# Substitutions in a minibinder against a TF-B3 domain-containing protein

The target is a TF-B3 domain-containing protein from Rhamnella rubrinervis.

Target sequence: MAEAITVVGYEKRLTSTDVSQKLTVPGHWLQILPSLEDNNNNVQIRVLDGEGMCWEFYLSKRGAGDYKKPVLQSKEWLQFVRNKELRVGDKITIQREDDHFRGSQYRVMVEHQ

Starting binder sequence: MTPKEFLKLMEGVIKTEKDINKVDEKREYLAIKYGVDFIPEMKVELNKKGNYIVIIKIFDKKGKVVDQIRVLFDKHKNQ

Modelled complex:
């Protein structure tokens, strides 16, 4: 087999910024996340965790000049960080999972290192 | 791959890449490609002349910074 890059699913090991400020979203996650259009710079996503709690996050773009990164905004993300006691190096995984009863579109999983 | 080797690769990327957003994409790609066991994080500052300063910090899994670089991003490629 030719040397192929195995795409890790929709997971991220958390950085210092992620646990203290905001979640910087890996670019490839945009394949399953809502589009950020000109007329909607702040898109809510509803995410179900492994304990059955539903979290409301806000996806937006942040950056300097021409450098813009998608992020989950601080207020809601840091509540999740505190609740799950997330630390640098912990892994989160997100997947598309519609739950019409709860109104969520994603599932998040946490793995402490 | 060591943090020092990774940062040297990224210095080359920063100096040759035309699009600053591609620099961060390559950081993510290279970390995956080489299966690194550290956590590289990129930040960008604007200097007073309007040029970007790219900062890449390497964290170990305990959250300690073990190495970093600061490199000017050259925007003149599109003259």
């Amino acid at each position: 087999m030719a040397e192929a890059i195995t795409v890790v699913g929709y997971e991220k090991r958390l950085t210092s910024t992620d646990v203290s400020q905001k979640l910087t979203v890996p670019g490839h996650w945009l394949q399953i996340l809502p589009s950020l259009e000109d007329n909607n710079n702040n898109v809510q996503i509803r995410v179900l965790d492994g304990e059955g709690m539903c979290w409301e996050f806000y996806l937006s773009k942040r950056g300097a000049g021409d450098y813009k990164k998608p992020v989950l905004q601080s207020k809601e993300w840091l509540q999740f960080v505190r609740n799950k006691e997330l630390r640098v190096g912990d892994k989160i995984t997100i997947q598309r999972e519609d739950d019409h009863f709860r109104g969520s579109q994603y599932r998040v999983m946490v793995e402490h290192q | 791959m060591t943090p020092k080797e990774f940062l040297k690769l990224m210095e080359g990327v920063i100096k040759t890449e035309k699009d600053i957003n591609k620099v961060d994409e390559k950081r993510e790609y290279l970390a995956i490609k080489y299966g690194v066991d550290f956590i590289p994080e990129m930040k960008v500052e604007l200097n007073k002349k309007g040029n970007y300063i790219v900062i890449i910090k390497i964290f170990d899994k305990k959250g300690k910074v073990v190495d970093q670089i600061r490199v000017l991003f050259d925007k003149h490629k599109n003259q």

All structures and outcomes here are computed, so statements about binding describe predicted interface quality, untested by experiment.

## 1. Isoleucine 39 to leucine

Ile39, in the binder's first strand, rests against target Thr15, Val88 and Gly89. With leucine here, the mutant is expected to be a stronger binder and becomes the best design so far. Leu39 contacts target Arg13 instead. Moving the side chain's branch point away from the backbone may improve its fit.

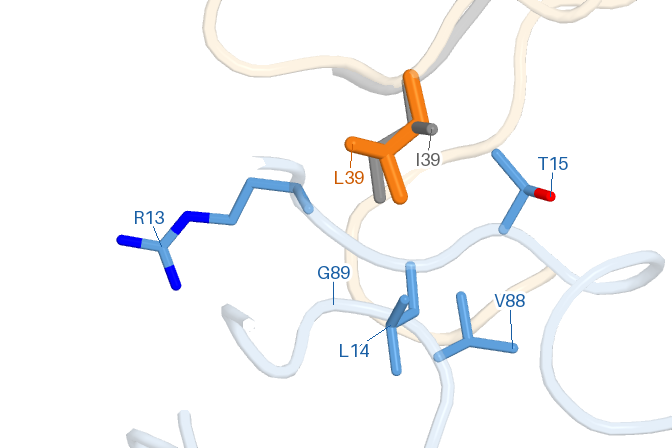
Isoleucine 39 (gray) to leucine (orange), with target Arg13, Thr15, Val88 and Gly89 in blue. Here and below, any dashes link polar atoms that lie close in one sampled model; the description keeps to bonds found in a majority of the models.

## 2. Tyrosine 52 to glutamate and lysine 61 to leucine

Binder Tyr52, in the second strand, touches target Gly65 and hydrogen-bonds to the backbone and side chain of Asp66. Binder Lys61, in a loop, lies against target Gln113 and bonds to it through its own backbone.

A much stronger binder is expected, and both substitutions are carried forward. Glu52 keeps the Gly65 contact and the backbone bond, despite sharing Asp66's charge, while Leu61 keeps only its backbone bond. Binder Lys75 gains a salt bridge to Asp66, which may offset the repulsion. This mutant alone cannot divide the credit.

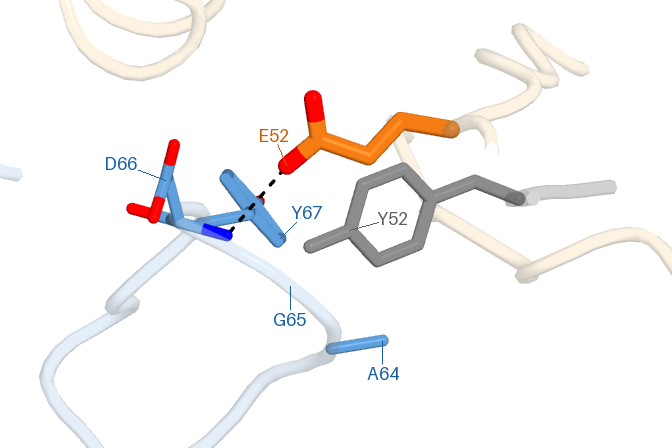
Tyrosine 52 to glutamate, beside target Gly65 and Asp66.

## 3. Aspartate 24 to glutamate and lysine 33 to arginine

Both positions lie in the binder's second helix. Asp24 touches target Tyr67 and forms a salt bridge with Lys69, whereas Lys33 has no steady partner. The mutant is expected to bind much more weakly and is discarded. It cannot be placed reliably on the target. Glutamate may be too long for the site, although Arg33 could also contribute.

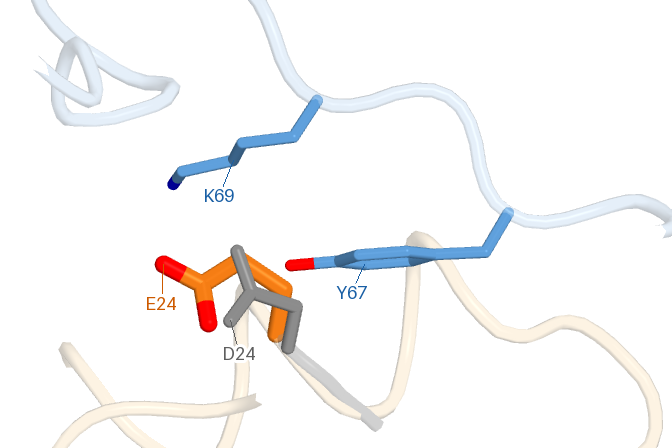
Aspartate 24 to glutamate, overlaid on the earlier pose near target Tyr67 and Lys69.

## 4. Tyrosine 29 to glutamate and leucine 39 to isoleucine

Binder Tyr29, in the second helix, makes no consistent target contact, and Leu39 now touches target Arg13 and Thr15. The prediction is a much weaker binder, so neither substitution stays. Glu29 approaches the similarly charged target Glu3, and Ile39 retains only Thr15. Repulsion probably adds to the cost of undoing the first substitution.

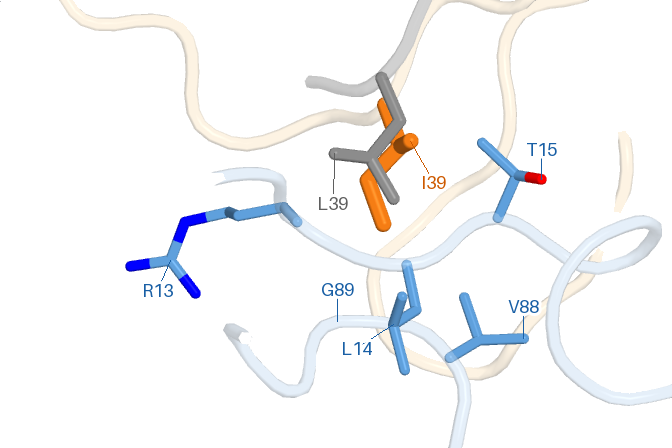
Leucine 39 to isoleucine, near target Arg13 and Thr15.

## 5. Glutamate 41 to aspartate and leucine 61 to isoleucine

Binder Glu41, in the first strand, hydrogen-bonds to target Thr17, as the backbone of binder Leu61 does to target Gln113. This pair is expected to weaken binding and is dropped. Both bonds disappear, and the new residues only graze the target. Aspartate's shorter reach, isoleucine's branching or both may be responsible.

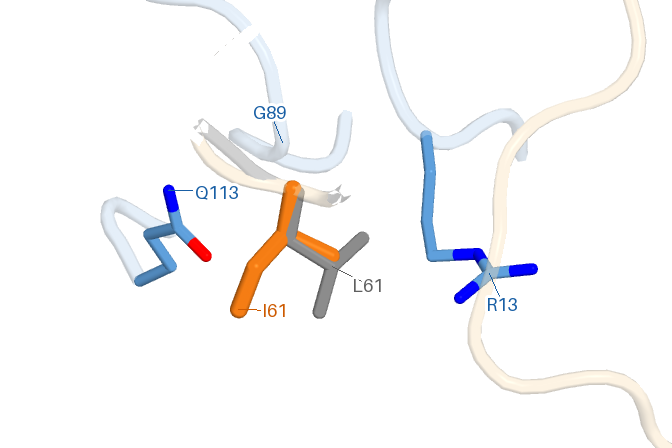
Leucine 61 to isoleucine, near target Arg13, Gly89 and Gln113.

## 6. Aspartate 24 to glycine

This substitution removes the binder side chain that meets target Tyr67 and Lys69. A much weaker binder is expected, so Asp24 stays. No dependable bound arrangement emerges, plausibly because glycine both forfeits the salt bridge and loosens the helix.

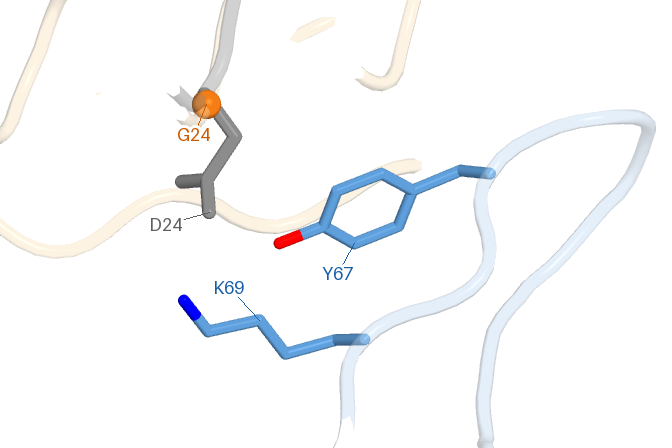
Aspartate 24 to glycine, overlaid on the earlier pose near target Tyr67 and Lys69.

## 7. Lysine 43 to aspartate

Lys43, in the binder's first strand, has no stable contact with the target. Reversing its charge is expected to give a much weaker binder, and the mutant is set aside. Asp43 gains a salt bridge to target Arg62, but binder Asp24 loses target Tyr67 and binder Leu61 loses target Gln113. Binder Glu41 also nears the like charge of target Asp18. The new bridge seems to come at the expense of the wider interface.

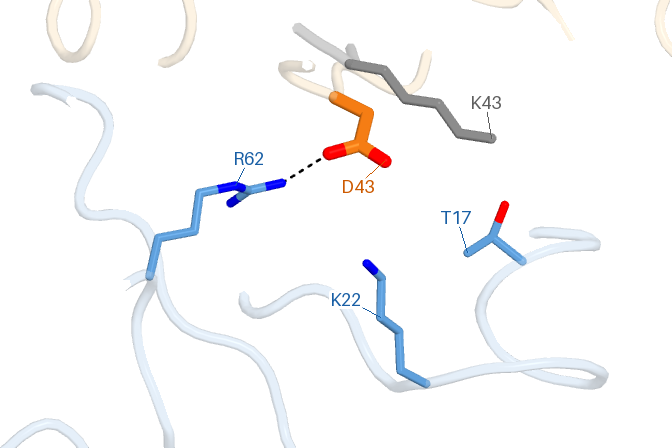
Lysine 43 to aspartate, with target Thr17, Lys22 and Arg62.

## 8. Leucine 46 to asparagine

Binder Leu46, in the first strand, sits against target Ala64. The mutant is expected to be a far weaker binder than the best design so far, which stands. Asn46 finds no steady partner, suggesting that alanine's methyl group needs a nonpolar neighbor.

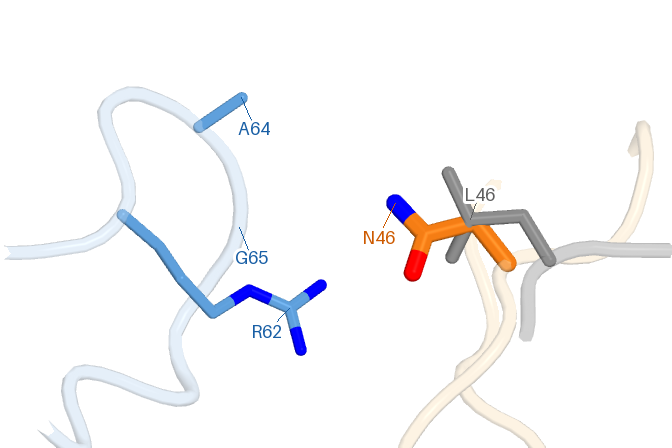
Leucine 46 to asparagine, near target Arg62, Ala64 and Gly65.

## 9. Glutamate 28 to glutamine

From the binder's second helix, Glu28 touches target Pro26, hydrogen-bonds to the Gly27 backbone and forms a salt bridge with Lys69. Predicted binding is much weaker with glutamine, so glutamate remains. The binder adopts a different pose, with Gln28 touching target Ile32 and hydrogen-bonding to Arg96 and Tyr106. Since glutamine is similar in size, the negative charge probably helps anchor the original pose.

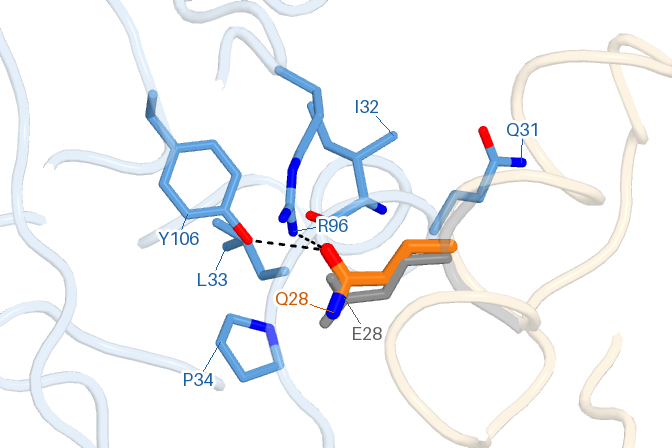
Glutamate 28 to glutamine, with the old binder overlaid on the new pose near target Ile32, Arg96 and Tyr106.

## 10. Glutamate 28 to methionine

A nonpolar side chain replaces the binder's partner for target Pro26, Gly27 and Lys69. This mutant is also expected to be a much weaker binder and is not kept. The pose changes, bringing Met28 against target Ile32, Leu33 and Arg96. Loss of the salt bridge is a likely cause shared with glutamine.

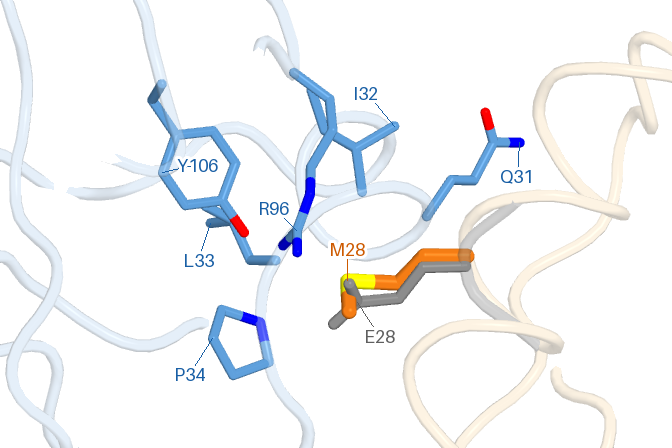
Glutamate 28 to methionine, with the old binder overlaid on the new pose near target Ile32, Leu33 and Arg96.

## 11. Glutamate 52 to tyrosine

Binder Glu52 touches target Gly65 and bonds to the Asp66 backbone. Restoring tyrosine while keeping Leu61 is expected to give a weaker binder, so Glu52 is retained. Tyrosine regains its bond to the Asp66 side chain and removes the like-charge pairing, so these contacts do not explain the result. The comparison does show that Glu52 has a predicted benefit of its own.

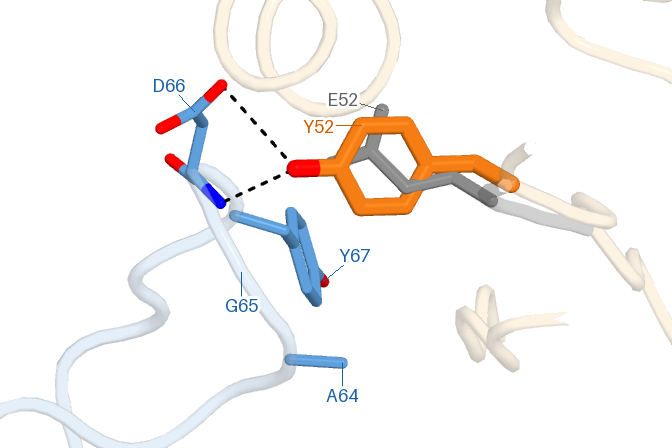
Glutamate 52 to tyrosine, beside target Gly65 and Asp66.

## 12. Aspartate 24 to tryptophan

A large aromatic ring replaces the binder's short acid beside target Tyr67 and Lys69. The expected result is a much weaker binder, which is discarded. Its position on the target is uncertain. With glycine and glutamate also considered, the site appears to need both negative charge and compact size.

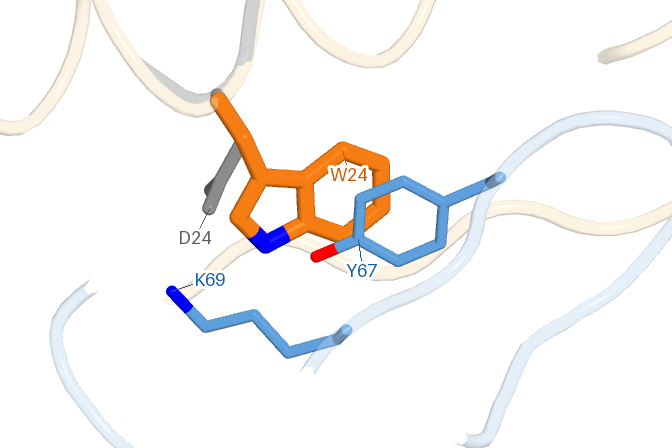
Aspartate 24 to tryptophan, overlaid on the earlier pose near target Tyr67 and Lys69.

## 13. Asparagine 21 to aspartate

Asn21, in the binder's second helix, hydrogen-bonds to the backbone of target Asp66 and Lys68. Binding is expected to be much weaker with aspartate, and Asn21 stays. The mutant yields no trustworthy complex. Aspartate has nearly the same shape but lacks the amide's hydrogen-bond donor, which may be essential here, and Asp66 may also repel it.

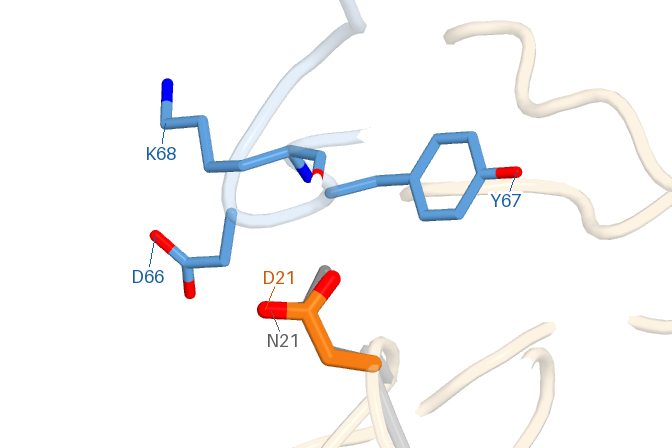
Asparagine 21 to aspartate, overlaid on the earlier pose near target Asp66, Tyr67 and Lys68.

## 14. Valine 44 to glycine and phenylalanine 59 to histidine

Val44, in the binder's first strand, contacts target Tyr67, while Phe59, in its second, contacts target Ser16. The double mutant is expected to be a much weaker binder and is dropped. Both new residues merely brush the target. Lost packing against Tyr67 and a more flexible strand are plausible causes, but histidine's share cannot be separated.

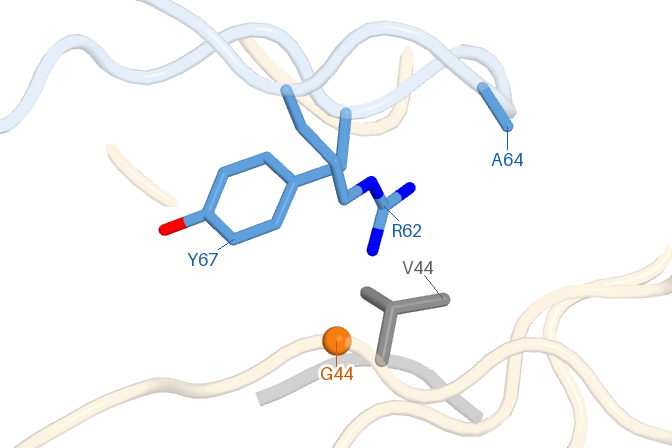
Valine 44 to glycine, near target Arg62, Ala64 and Tyr67.

## 15. Isoleucine 32 to glutamate

Binder Ile32, in the second helix, makes no lasting target contact. A much weaker binder is predicted, leaving the best design so far unchanged. The pose differs, with Glu32 against target Tyr67. Isoleucine may support the binder's own fold, though the contacts do not establish this.

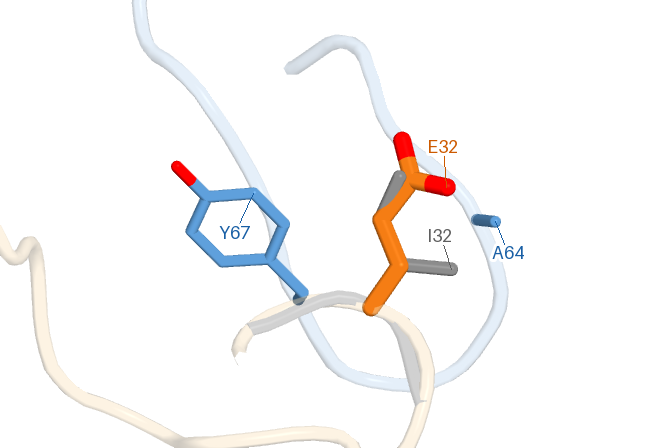
Isoleucine 32 to glutamate, with the old binder overlaid on the new pose near target Ala64 and Tyr67.

## 16. Phenylalanine 59 to glutamate

Binder Phe59 leans on target Ser16. The glutamate mutant is expected to be a stronger binder and becomes the best design so far. Glu59 preserves the contact and adds hydrogen bonds to the serine's backbone and side chain. A carboxylate probably suits this polar site better than a ring that cannot form those bonds.

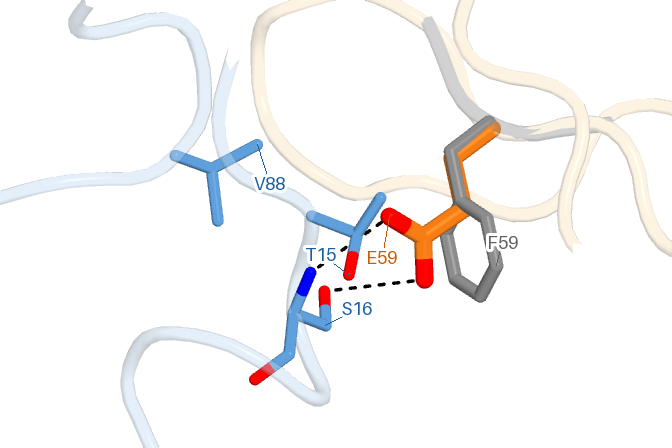
Phenylalanine 59 to glutamate, near target Thr15, Ser16 and Val88.

## 17. Glutamate 52 to tryptophan

Binder Glu52 lies against target Gly65, bonded to the Asp66 backbone. Tryptophan is expected to make a weaker binder and is not adopted. Trp52 trades those contacts for target Ala64 and Tyr67, while binder Ile20, Asp24 and Leu46 lose contact with target Asp66, Tyr67 and Ala64, respectively. The bulky ring may crowd its neighbors away from this loop.

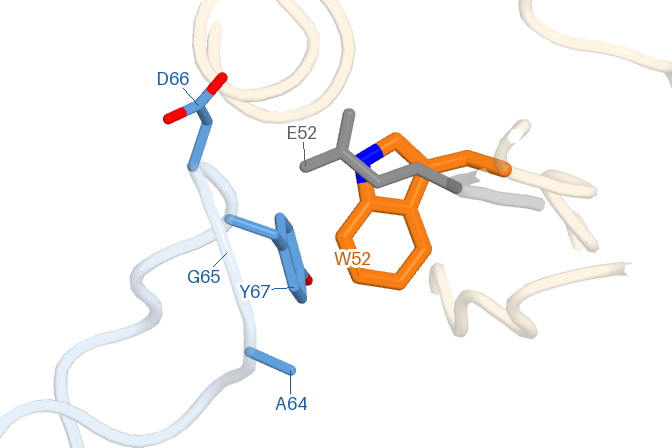
Glutamate 52 to tryptophan, beside target Ala64, Gly65, Asp66 and Tyr67.

## What this target wants from a binder

The best design overall is mutant 16, which is expected to be a much stronger binder than the start and has a confidently predicted interface. It carries isoleucine 39 to leucine, tyrosine 52 to glutamate, phenylalanine 59 to glutamate and lysine 61 to leucine.

Final binder sequence: MTPKEFLKLMEGVIKTEKDINKVDEKREYLAIKYGVDFLPEMKVELNKKGNEIVIIKIEDLKGKVVDQIRVLFDKHKNQ

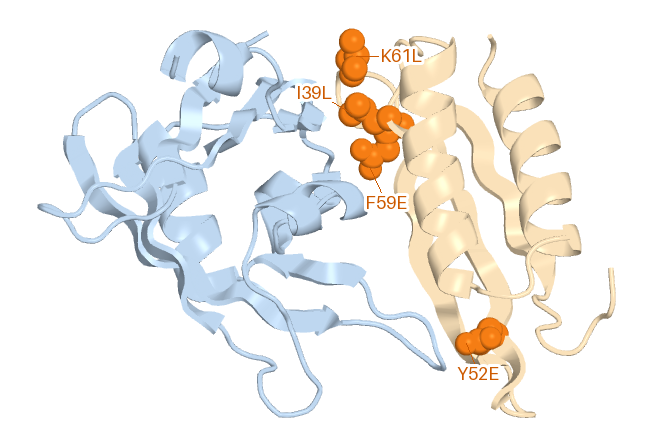
The final complex, with the target pale blue, the binder pale orange and the side chains that differ from the start as orange spheres.

The predictions favor a close grip on the target from Ala64 to Lys69. The binder's second helix supplies an amide at position 21 for the target backbone, and a short acid at 24 and glutamate at 28 for Lys69. Nonpolar binder residues Ile20, Met42 and Val44 meet target Tyr67, while binder Leu46 covers target Ala64. Glutamate is preferred to either aromatic residue tried at binder position 52, with binder Lys75 pairing with target Asp66.

Along target Thr15 to Thr17, the predictions favor leucine at binder position 39 and hydrogen-bonding glutamates at 41 and 59, with the binder's Leu61 backbone holding target Gln113. The preferences at 41 and 61 are less certain because neither position is changed alone.

The predictions argue against neutralizing the helix's acids at 24 and 28, charging position 21, stripping away nonpolar contacts, or placing acids at 32 and 43. A position without a steady target contact is not necessarily free to change.